The target is the head completion nuclease from Fletchervirus.

Target sequence: MPEFKQGFYKPINPEKYIDDVTNIIYRSSWEYKFMLWCDNNAGVLKWASESIIIPYEFLGKKHRYFPDFYIEVKDKDNNIKKYLIEIKPQKDAIFKKPKIITEKNKKRVVEQALTVSKNQAKWEAAREFCRINNMEFMVLTENELFK

Starting minibinder: DEEETIREKKEIIEQLKEVLEQFIARNNPRNEPVIEYLRWVIRELEKDLLRAIAKLREEKRRRR

A model of the two together, with the target as the first chain:
Amino acid sequence: MPEFKQGFYKPINPEKYIDDVTNIIYRSSWEYKFMLWCDNNAGVLKWASESIIIPYEFLGKKHRYFPDFYIEVKDKDNNIKKYLIEIKPQKDAIFKKPKIITEKNKKRVVEQALTVSKNQAKWEAAREFCRINNMEFMVLTENELFK
Amino acid sequence: DEEETIREKKEIIEQLKEVLEQFIARNNPRNEPVIEYLRWVIRELEKDLLRAIAKLREEKRRRR
């Protein structure tokens, strides 16, 4: 289960990092774990944290989305694949509809509906950005991180 | 203040309907789960609104 933890990541392989290697910030233990994987995995050729900005609109207002990571990896055919990565706990990435709405949970259900909708809008924009740039957008949960 | 509560419930429903209409207009199959969820939430909130209205009308009858 991810916890809020913030710090500077110091890579062992700084040449793989695209931006300023002295300013790599993680905001959770899961981000730290992903950075370790990028840094130490030979299949990951290049990576960056919060490097790409994707504009999107929701309810007539303009917003900006910063995916957690950008990576370049070599696939089994020696082609370079490019990914935008969002890291989310499964409980936050896969929203489950409650069976009923009660007076006790009504406010939370409305807030969740708006949050789910805003996330859908920004991820739709991220998928379009990736399509245009020959990239793939992925949301990673603990199922992918801790196999 | 039941009348203010009813107004607030109406405003929330209208906001969610606007979100729903925007997703429908995008015509993207990936949005179907969110569309289905929004329809369900709106229906349940409309039922809640009707119950609040009925309760207010009953309270006004008893006070007269």

All structures and binding outcomes here are predictions from modelled interfaces, not measurements.

## Trial 1: F23→Y + L38→F

Binder F23, on helix 1, lay against target S117 and Q120, while L38, on helix 2, grazed target A113 and S117. The pair was predicted to weaken binding severely, and the starting sequence remained the working design. No reliable bound arrangement emerged. Added bulk may have crowded the target helix, though neither mutation was tested alone.

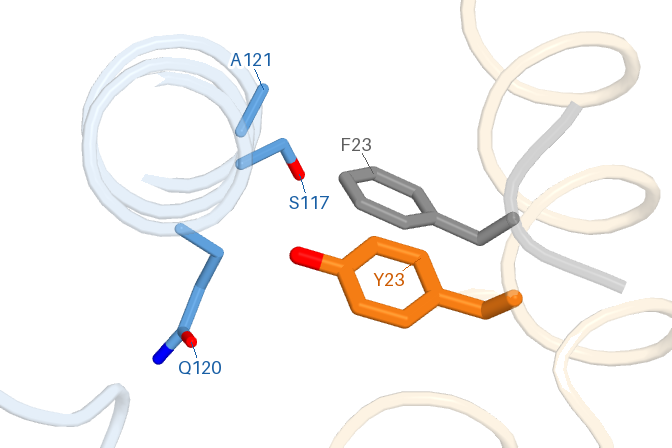
F23→Y beside target S117, Q120 and A121, with the old side chain gray, the new one orange and target residues blue. These views use one predicted model apiece and draw its polar contacts as dashes; the text counts only contacts that most of the models share.

## Trial 2: K9→F + L16→E

On binder helix 1, K9 sat near the like-charged target K106, and L16 rested on target L114. This variant ranked far lower and could not be placed convincingly on the target. Pressing a carboxylate against leucine is a plausible cause, but K9→F may have contributed.

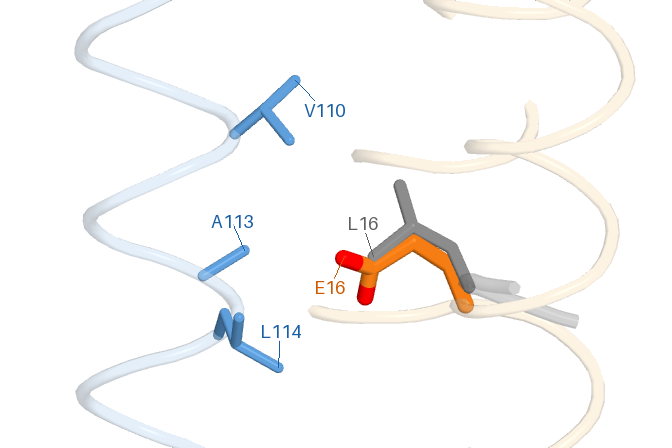
L16→E with target V110, A113 and L114.

## Trial 3: F23→R + L45→M

Binder F23 contacted target S117 and Q120, and binder L45 met target K106 and V110. Together the mutations were predicted to be neutral and were not kept. R23 reached target A121 and formed a salt bridge with target E124, while M45 made only glancing contact. Neighbouring hydrogen bonds to target Q120 and E124 disappeared, so gains and losses may have cancelled.

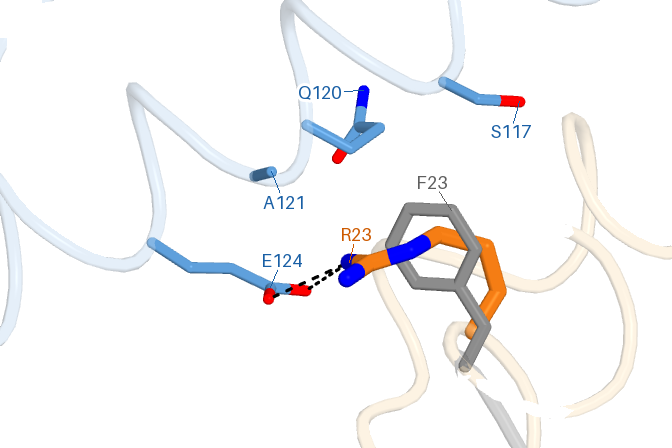
F23→R with target S117, Q120, A121 and E124.

## Trial 4: Q22→M

Binder Q22 hydrogen-bonded to the backbone of target L59. Methionine ranked about the same, leaving the working design unchanged. It settled against target F58, apparently trading a polar contact for a comparable nonpolar one.

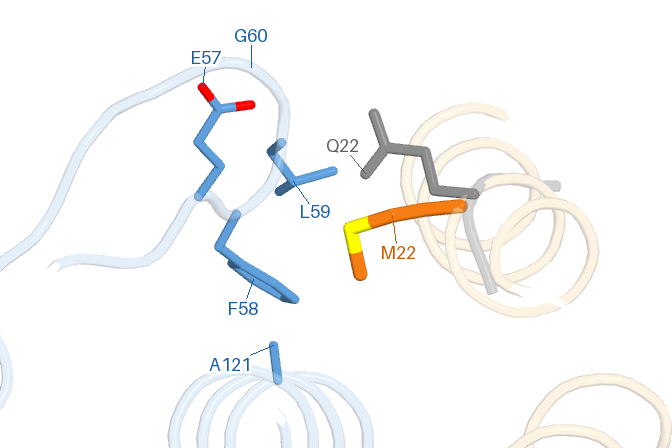
Q22→M with target E57, F58, L59 and G60.

## Trial 5: Y37→N

Y37, on binder helix 2, touched target F95, K97 and A113. Asparagine was predicted to strengthen binding and joined the working design. N37 retained only F95, but binder V41 switched from target V109 to F95, and binder V34 gained target S117. The smaller side chain may have let the helix seat more comfortably.

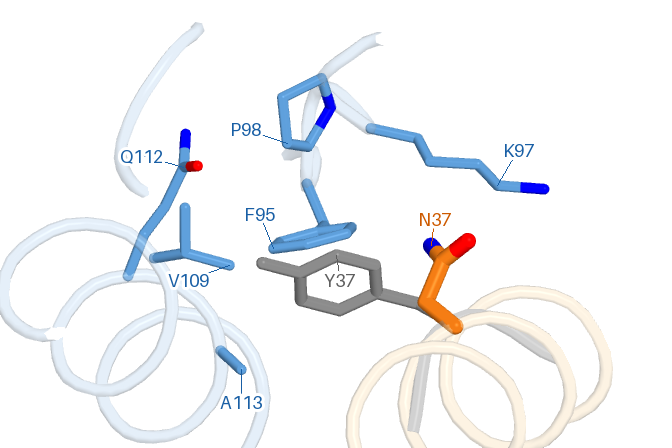
Y37→N with target F95, K97, V109 and A113.

## Trial 6: W40→H

Binder W40 spread across F95, K97, P98 and I101 of a target loop. Histidine was predicted to diminish binding sharply. It reached only K97 and P98, suggesting that this loop needs the broad nonpolar face of an indole.

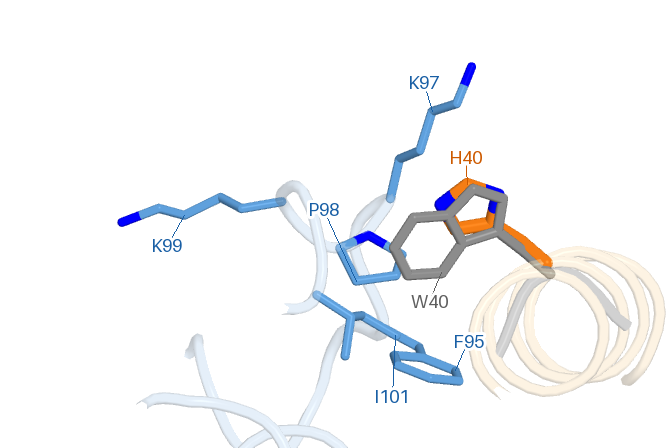
W40→H with target F95, K97, P98 and I101.

## Trial 7: Q22→V + R30→L

Binder Q22 bonded to the target L59 backbone. Binder R30 lay along target R127 despite their like charges, and its backbone hydrogen-bonded to target Q120. The double mutant was expected to be a much weaker binder. V22 lost its hydrogen bond and only brushed L59, while L30 kept the backbone bond but left R127. Either loss could matter, since valine, unlike methionine earlier, found no substitute packing.

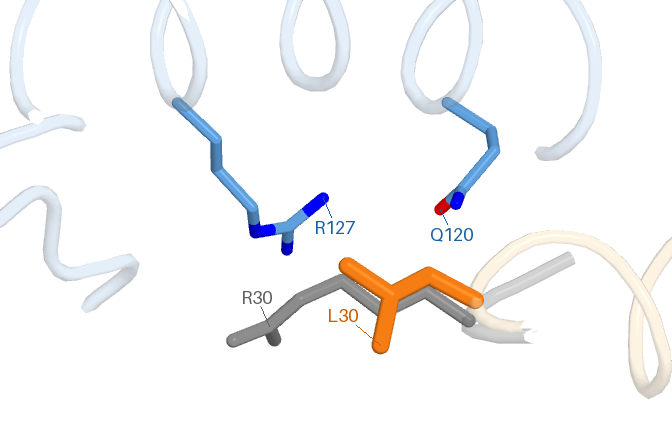
R30→L with target Q120 and R127.

## Trial 8: L38→E

Binder L38 made only marginal contact with target S117. Glutamate was predicted to be deleterious. It did hydrogen-bond to S117, but that probably failed to repay the cost of partly burying a charge.

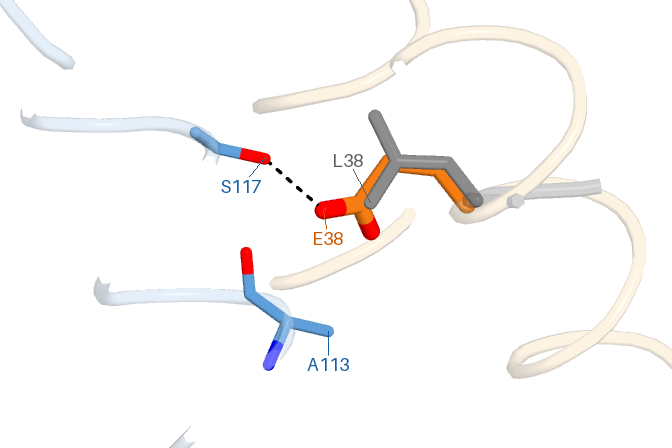
L38→E with target A113 and S117.

## Trial 9: N31→F

N31, early in binder helix 2, hydrogen-bonded to target Q120 and E124. The phenylalanine variant ranked lower. Its ring covered the same residues without bonding to them, and the bonds from binder N28 to target E124 and from the binder R30 backbone to target Q120 also vanished. Packing seems a poor replacement for this polar network.

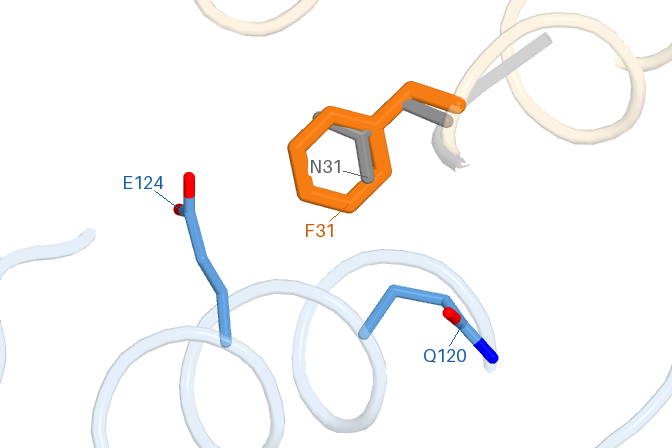
N31→F with target Q120 and E124.

## Trial 10: E18→R + D48→H

Binder E18 leaned on target L59. Binder D48 formed a salt bridge with target K106 but also sat near the acidic target E103. The combination was predicted to boost binding, and both mutations entered the working design. R18 scarcely reached L59, whereas H48 hydrogen-bonded to the target I101 backbone and met target T102. These loop contacts and relief of repulsion offer a likely explanation, although neither mutation was isolated.

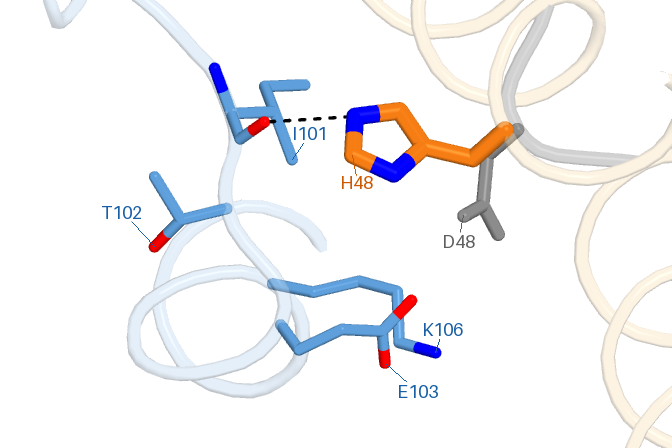
D48→H with target I101, T102, E103 and K106.

## Trial 11: T5→E + N37→Y

Binder T5 had no persistent target contact, and binder N37 touched target F95. The result was expected to be a weaker binder. The restored tyrosine regained target K97 and A113 and hydrogen-bonded to target Q112, yet binder V34 and V41 lost target S117 and F95, respectively. This mirrored trial 5, suggesting that helix seating mattered more than tyrosine's own contacts.

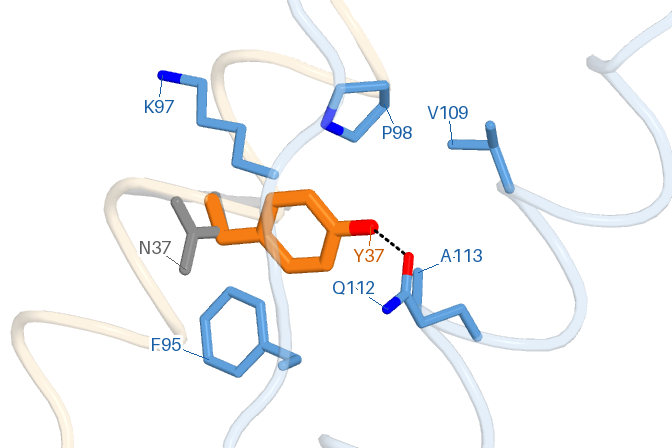
N37→Y with target F95, K97, Q112 and A113.

## Trial 12: N31→D + W40→H

Binder N31 bonded to target Q120 and E124, while binder W40 covered target K97, P98 and I101. Changing both was predicted to be strongly deleterious. H40 held only K97, and D31 kept the Q120 bond but brought negative charge near E124. Given trial 6, losing the indole was the likelier cause.

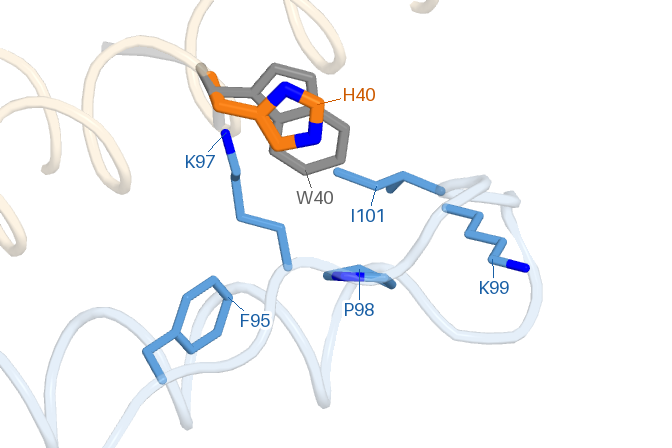
W40→H with target K97, P98 and I101.

## Trial 13: V19→W

V19, on binder helix 1, nestled against target F58 and L59. Tryptophan was predicted to weaken binding. It added target L114, S117 and K118, but binder Q15 lost L114, and binder F23 and R30 lost their interactions with target Q120. The large ring probably gained its reach by displacing its neighbours.

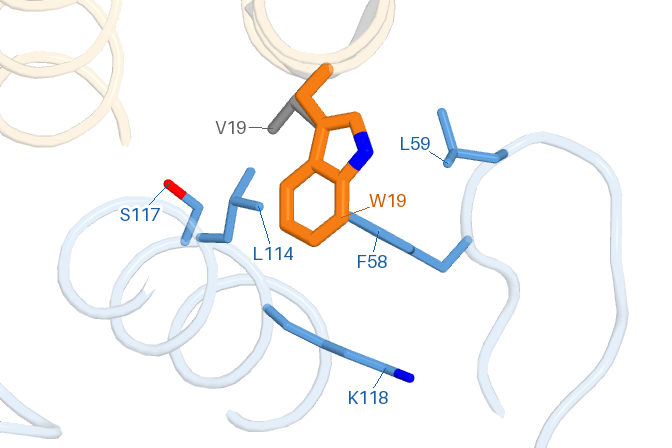
V19→W with target F58, L59, L114, S117 and K118.

## Trial 14: N31→D

Binder N31, the hydrogen-bond partner of target Q120 and E124, was now changed to aspartate alone. The mutation was predicted to be neutral and was not retained. D31 still bonded to Q120, and binder R30 took over the salt bridge to E124 from binder R26, perhaps offsetting the new repulsion. This supported W40→H as the main liability in trial 12.

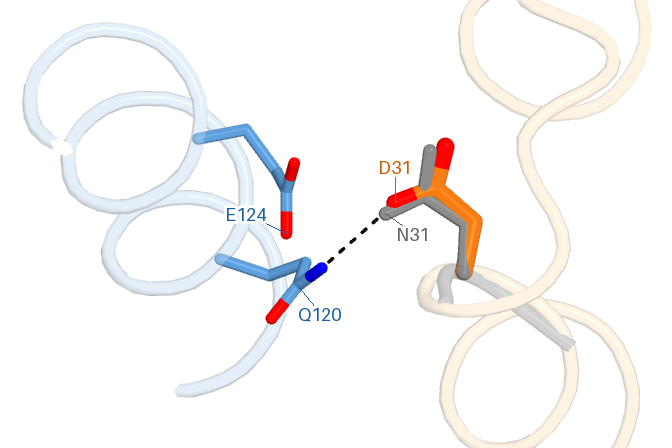
N31→D with target Q120 and E124.

## Trial 15: T5→E + R57→E

Neither binder T5 nor binder R57 engaged the target consistently. The variant ranked about level with the working design and was set aside. The glutamates made no lasting contacts either, and their apparent harmlessness pointed to N37→Y as the cause in trial 11.

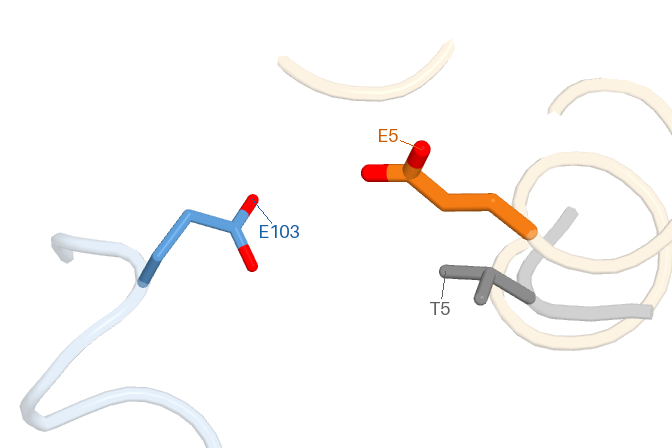
T5→E with target E103.

## Trial 16: R30→I + N31→L

Binder R30 rested on target R127 and bonded through its backbone to target Q120, while binder N31 bonded to target Q120 and E124. These mutations were predicted to diminish binding greatly. Both aliphatic side chains merely skimmed the target, and binder V34 lost target S117. As in trial 9, stripping hydrogen bonds from this polar patch was the probable cost.

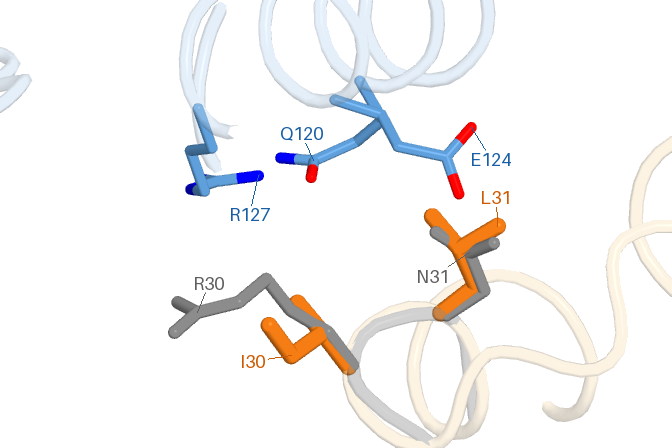
R30→I + N31→L with target Q120, E124 and R127.

## The final design and the target's preferences

The highest-ranked design came from trial 10 and carried E18→R + Y37→N + D48→H. It was expected to be a stronger binder than the start, with a confidently modelled interface.

Final sequence: DEEETIREKKEIIEQLKRVLEQFIARNNPRNEPVIENLRWVIRELEKHLLRAIAKLREEKRRRR

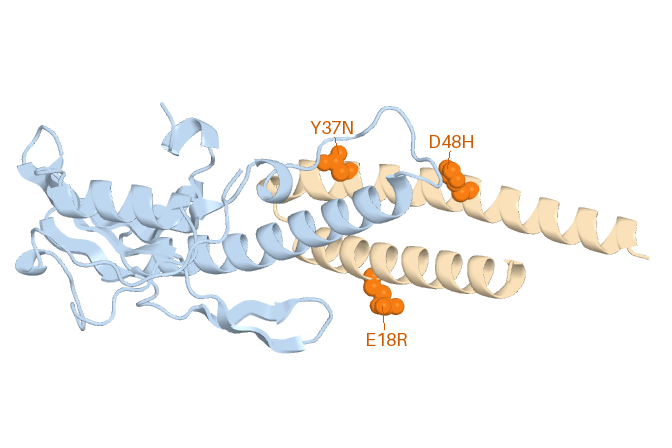
The final complex, with the target pale blue, the binder pale orange and the mutated side chains as orange spheres.

Along the target loop from F95 to T102, the predictions favor a broad tryptophan at binder position 40 and a compact asparagine, rather than tyrosine, at 37. Histidine at 48 reached the loop's backbone, though its predicted benefit was seen only alongside binder R18.

At target F58, L59 and L114, they favor modest hydrophobic side chains, binder L16 and V19, with glutamine or methionine at 22. Around target Q120, E124 and R127, they favor a polar network from binder R26, N28, R30 and N31, with aspartate tolerated at 31 and F23 packed alongside.

In the binder, the predictions argue against histidine at 40, tryptophan at 19, glutamate at 38 and hydrophobic replacements at 31. Paired mutations also cast doubt on charge at 16, aliphatic residues at 30 and extra aromatic bulk at 23 and 38. A side chain that gained contacts while its neighbours lost theirs tended to bring no predicted benefit.